Researcher: The target comes from a PAS/PAC sensor hybrid histidine kinase of Pseudomonadota: MVLVVEDEAIVRTLVVDQLRELGYHVLQAADGPEGVDILNSSQVINLLLTDIGLPGMNGRLVAQAGRTCRPDLPILFMTGYAETATQAAGFLEAGMGLITKPFEMEALAQRVRDTMTQAPLRAEAPSGPAKAPI

The starting design is an 81-residue minibinder: SNRIMELIKEMKRVIRRFLRKNRRKLEEIIREQEENGGEGEEEFKEELKRFLRRVISNLMFIIAYFLRKIRRVRREEEEQQ

Where does it sit?

Modeller: Its two helices cover a target patch that includes nonpolar Ile10, Val11, Leu14 and Pro102, bordered by acidic residues. Structures and binding effects alike are computed from modelled interfaces, not measured. Each mutant is compared with the template, the best design so far.

Researcher: Does R54Q with R71Y, both in helix 2, bind more tightly or more loosely?

Modeller: Far more loosely, by prediction. Binder Arg54 forms salt bridges with target Glu6, Asp7 and Asp51, whereas neutral glutamine keeps only a hydrogen bond to the Gly53 backbone. Tyr71 loses arginine's bridge to target Glu104. Both acidic spots probably need a positive partner.

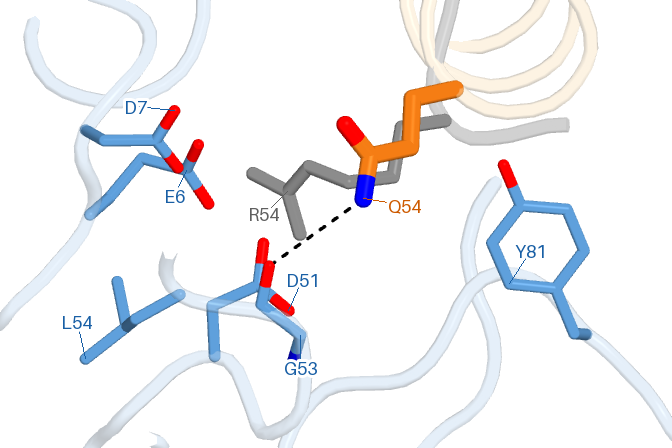
R54Q near target Glu6, Asp7, Asp51 and Gly53, with the old side chain gray, the new one orange and target residues blue. The close-ups each come from a single predicted structure, whose polar contacts are dashed; only those that persist from model to model count as bonds in the text.

Researcher: What would you anticipate from K69E and R71K?

Modeller: A steep predicted decline. Binder Lys69 grazes target Glu21, so glutamate there brings like charges together. Lys71 stays positive but misses target Glu104, perhaps for lack of reach. Binder Tyr65 also loses its hydrogen bond to target Asp17.

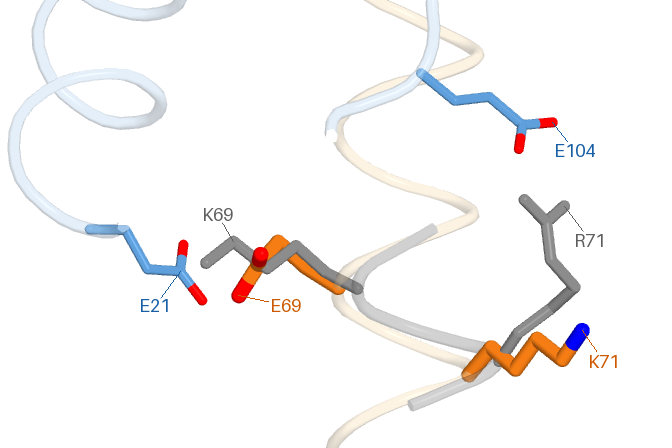
K69E and R71K with target Glu21 and Glu104.

Researcher: Does N22H with S57Y strengthen binding?

Modeller: No, predicted binding gets much weaker. In the template, Asn22 on helix 1 hydrogen-bonds to target Glu8, and Ser57 on helix 2 to the target's Tyr81 backbone. The rings may be too bulky, but the mutant cannot be placed reliably, so that is a guess.

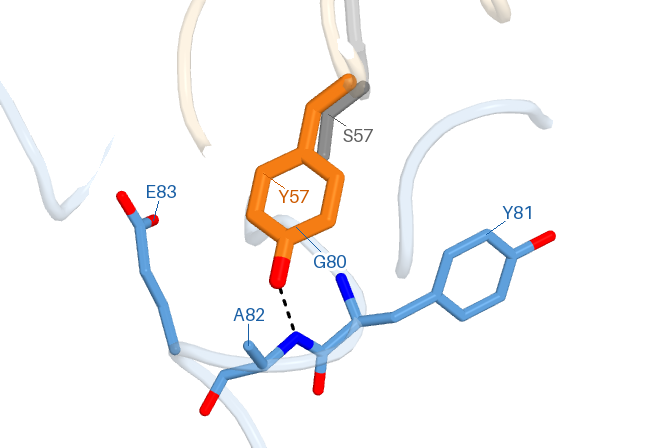
S57Y beside target Gly80, Tyr81 and Glu83.

Researcher: True or false: N58D with I62V binds less tightly.

Modeller: True, and the predicted gap is large. Binder Asp58 turns a hydrogen bond with target Lys101 into a salt bridge, but puts negative charge near target Glu8, which loses its bond to binder Asn22. Val62 still meets target Ile10 and Leu14, with less bulk. Repulsion may outweigh the new bridge.

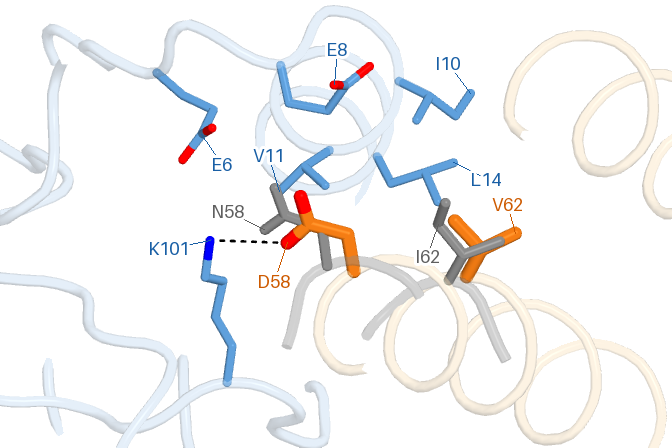
N58D and I62V among target Glu8, Ile10, Leu14 and Lys101.

Researcher: What do V14M and R71H do?

Modeller: They weaken predicted binding. On helix 1, the longer Met14 adds target Leu14 to valine's contact with Ile10. However, His71 drops the bridge to target Glu104, and binder Tyr65 and Arg68 let go of target Asp17 and Glu21, respectively. The extra packing apparently cannot compensate.

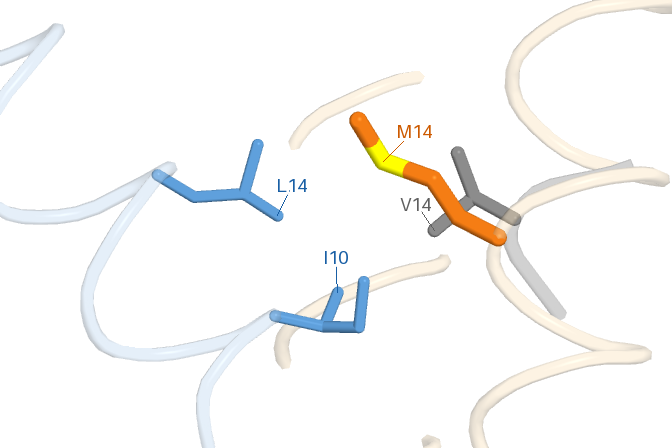
V14M beside target Ile10 and Leu14.

Researcher: Do K21L, I62Y and R68V make a better or a worse binder?

Modeller: A far worse one is predicted, with no trustworthy placement. The changes remove the charges that pair binder Lys21 with target Glu8 and binder Arg68 with target Glu21. Tyrosine may also crowd target Ile10 and Leu14, where isoleucine fits.

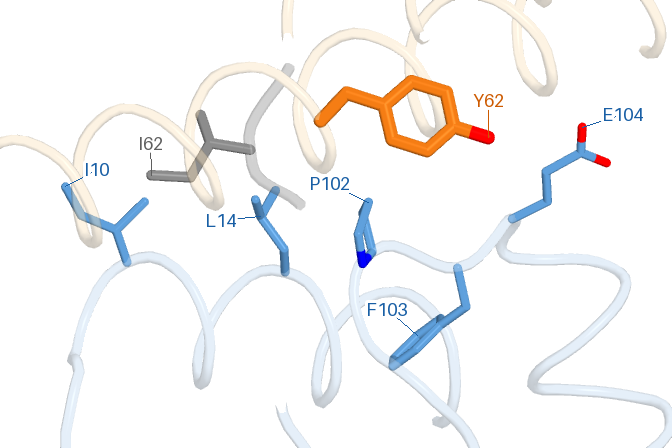
I62Y near target Ile10, Leu14 and Pro102.

Researcher: Is binding tighter or looser with E47A and A64T?

Modeller: Tighter, in the prediction, so this becomes the template. On helix 2, Ala64 only brushes target Pro102, while the larger threonine rests against target Glu104. Binder position 47 has no lasting contact either way, though losing a negative charge may suit this acidic surface. Either change could be responsible. Binder Arg54 now also lies near the like-charged target Lys101.

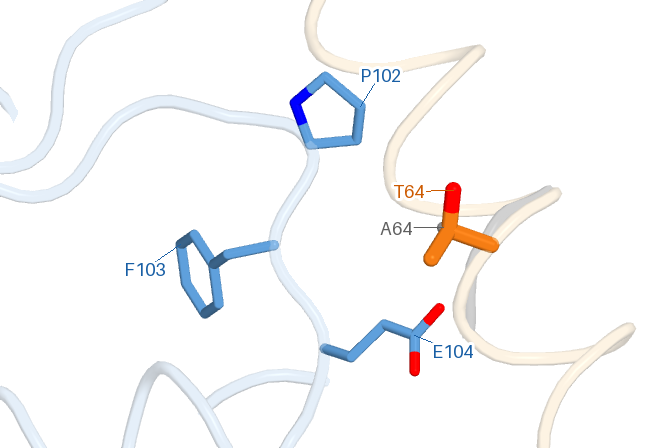
A64T beside target Pro102, Phe103 and Glu104.

Researcher: What should I expect from N58F and K69N?

Modeller: A large predicted decline, without a dependable structure. Binder Asn58 lies against target Val11 and hydrogen-bonds to Lys101; phenylalanine cannot make that bond and may not fit. Asn69 removes a positive charge beside target Asp17.

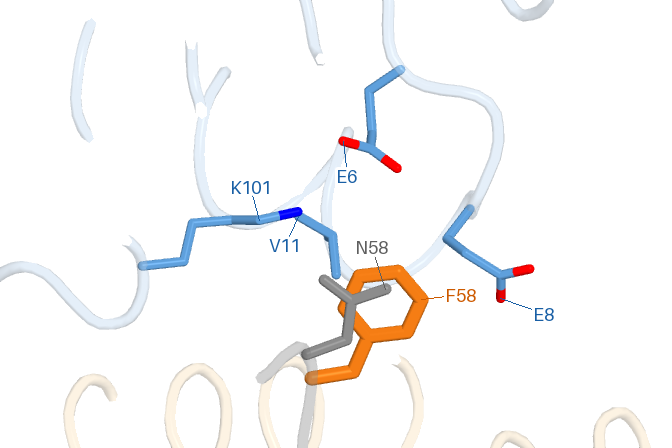
N58F among target Glu8, Val11 and Lys101.

Researcher: Do R17Y, F61I and R71Q strengthen binding?

Modeller: No, computed binding is much weaker. Binder Tyr17 meets target Ile10 as arginine does. But Phe61 fills a largely nonpolar patch, and the smaller isoleucine holds target Val11, Lys101 and Pro102 while losing Leu14, Val15 and Phe103. Gln71 also gives up target Glu104. Both losses plausibly matter.

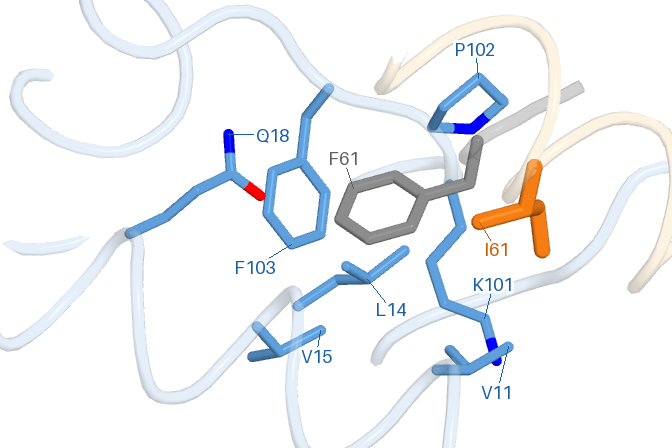
F61I amid target Val11, Leu14, Val15, Pro102 and Phe103.

Researcher: True or false: K21I, R53N and R54K together loosen binding.

Modeller: False; predicted binding is tighter, and all three join the template. Binder Lys54 keeps the bridges to target Asp7 and Asp51 and the Gly53 bond, shedding both the Glu6 bridge and the close approach to Lys101. Asn53 replaces an arginine that by now only skims target Tyr81, and Ile21 gives up the bridge to target Glu8. Less repulsion may help, but the contacts don't fully explain the gain.

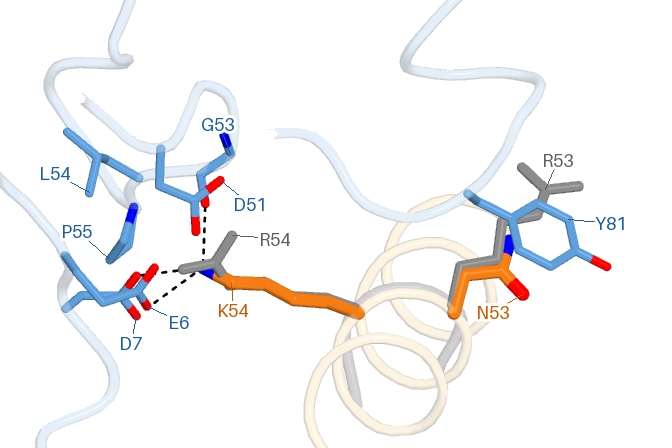
R54K and R53N near target Asp7, Asp51, Gly53 and Tyr81.

Researcher: What do S57L, F61L and Y65F do?

Modeller: They sharply weaken predicted binding. Binder Leu57 trades the bond to target Tyr81 for packing against Gly80 and Lys101. Leu61 loses target Val11 and Val15, and Phe65 lacks the hydroxyl that bonds to target Asp17. Binder Arg68 also leaves target Glu21. Nonpolar character alone seems insufficient without the shape and hydrogen bonds.

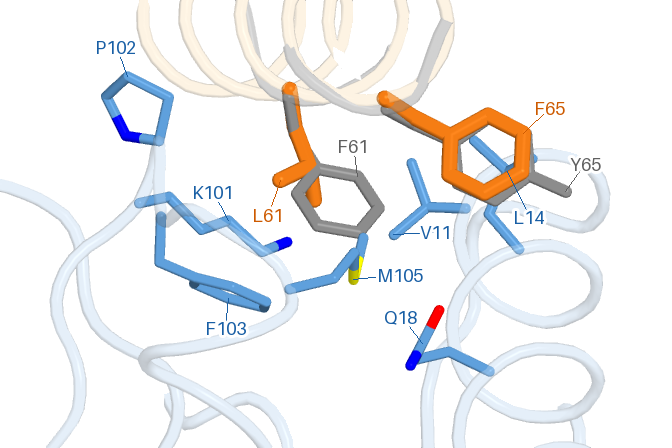
F61L and Y65F among target Val11, Leu14, Phe103 and Met105.

Researcher: Is the binder better or worse with I21Q, K54F and R68E?

Modeller: Worse, as modelled. Binder position 21 stays peripheral. Phe54 leans on target Glu8 but abandons Asp7 and Asp51. Glu68 exchanges bridges to target Glu21 and Glu106 for a Met105 backbone bond and a position near negative Glu104. Lost charge pairing is the likely cost.

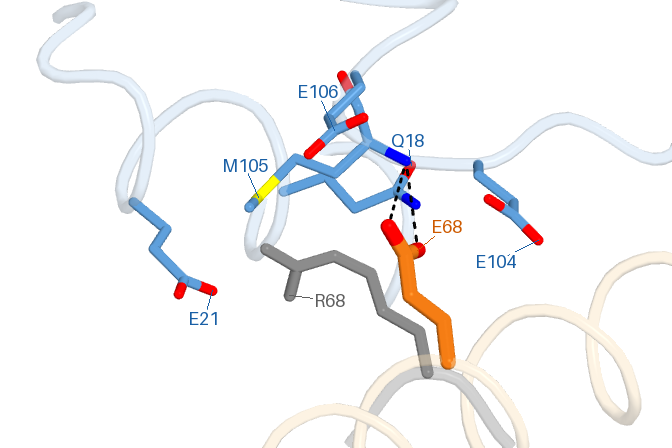
R68E among target Glu21, Glu104, Met105 and Glu106.

Researcher: Does R17E with S57A bind more tightly or more loosely?

Modeller: Neither; it is predicted to bind about as well, and the template stays. Binder Glu17 still lies against target Ile10 despite the reversed charge. Ala57 loses the bond to target Tyr81 but nestles against Gly80. That bond looks dispensable with a small replacement, unless the changes offset each other.

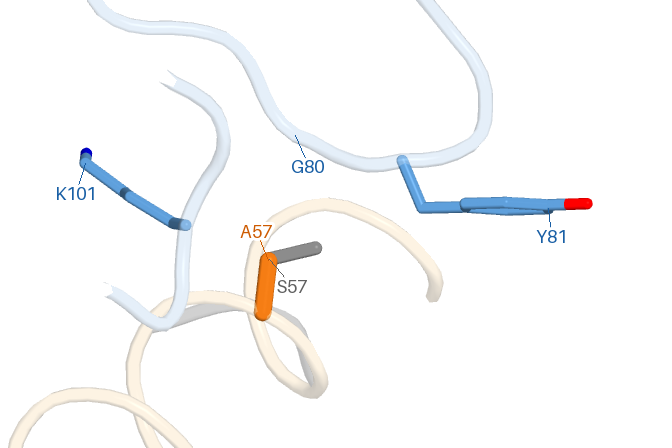
S57A near target Gly80, Tyr81 and Lys101.

Researcher: What would you anticipate from N22W, N53Y and K54I?

Modeller: A major predicted decline, with the binder's position uncertain. Binder Asn53 has no stable contact to lose, but Trp22 replaces a small partner of target Glu8 with a bulky one. Ile54 cannot pair with target Asp7 and Asp51, probably a serious loss.

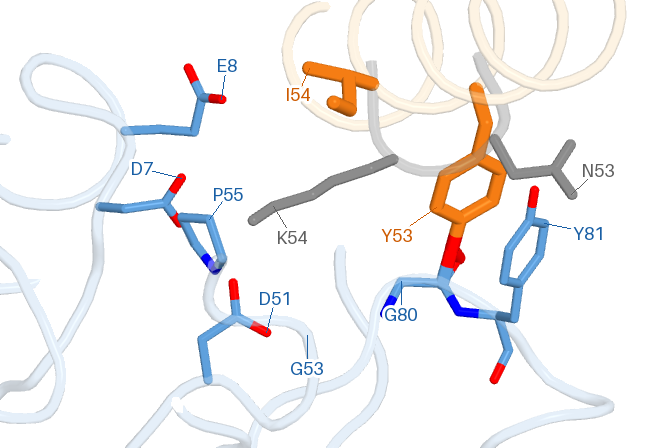
K54I and N53Y near target Asp7, Asp51 and Tyr81.

Researcher: Does M60S with I62P strengthen binding?

Modeller: No, it is expected to weaken greatly. Binder Ser60 still touches target Pro102, with less surface than methionine offers. Pro62 keeps target Leu14 but loses Ile10, and binder Thr64 leaves target Glu104. Proline lacks the backbone hydrogen a helix needs, so it may distort helix 2.

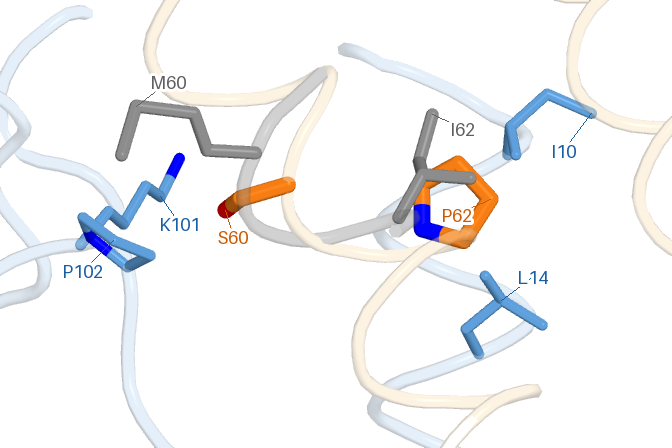
I62P and M60S with target Ile10, Leu14 and Pro102.

Researcher: True or false: K25L, K54S and Y65F bind less tightly together.

Modeller: True, far less by prediction, and no convincing complex emerges. The changes remove the groups that link binder Lys25 to target Glu8, Lys54 to Asp7 and Asp51, and Tyr65 to Asp17. Their combined loss is a plausible cause.

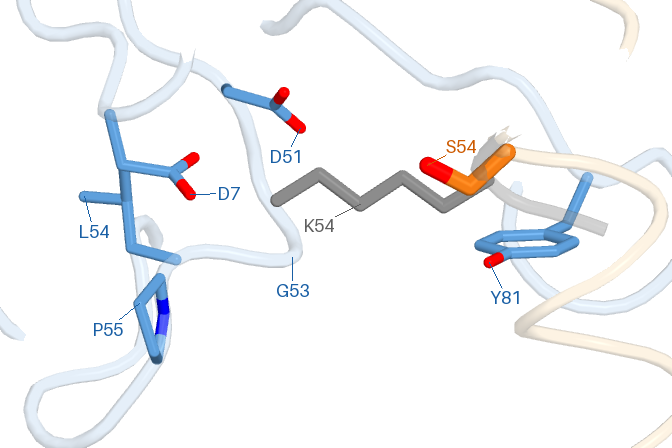
K54S near target Asp7, Asp51 and Gly53.

Researcher: Which design is best overall?

Modeller: The template carrying K21I, E47A, R53N, R54K and A64T. It has a confidently modelled interface and far better predicted binding than the start: SNRIMELIKEMKRVIRRFLRINRRKLEEIIREQEENGGEGEEEFKEALKRFLNKVISNLMFIITYFLRKIRRVRREEEEQQ

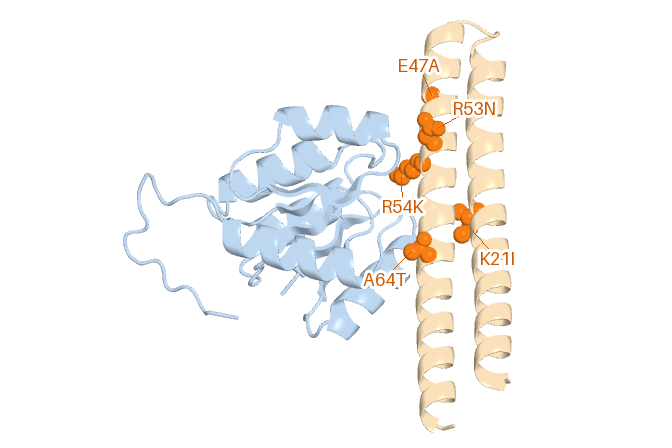
The final complex, with the target pale blue, the binder pale orange and side chains differing from the start as orange spheres.

Researcher: What does this target want from a binder?

Modeller: The predictions favor a nonpolar center edged with positive charge, though every mutant combines changes, so individual roles are inferred. At the center, they favor binder Phe61 against target Val11, Val15, Pro102 and Phe103, flanked by Met60 and Ile62. Tyr65 covers target Leu14 and bonds to Asp17, neutral Asn58 bonds to Lys101, and Thr64 rests on Glu104.

Around the edge, they favor binder Lys54 facing target Asp7 and Asp51, Arg68 and Arg72 facing Glu21, Lys69 facing Asp17, and Arg71 facing Glu104. Binder Asn22 and Lys25 hold target Glu8, while binder positions 17, 21 and 53 appear more forgiving.

They disfavor neutralizing binder position 54, replacing Arg71, shrinking Phe61, acids at 58, 68 or 69, bulky groups at 22, 57 or 58, and proline within helix 2.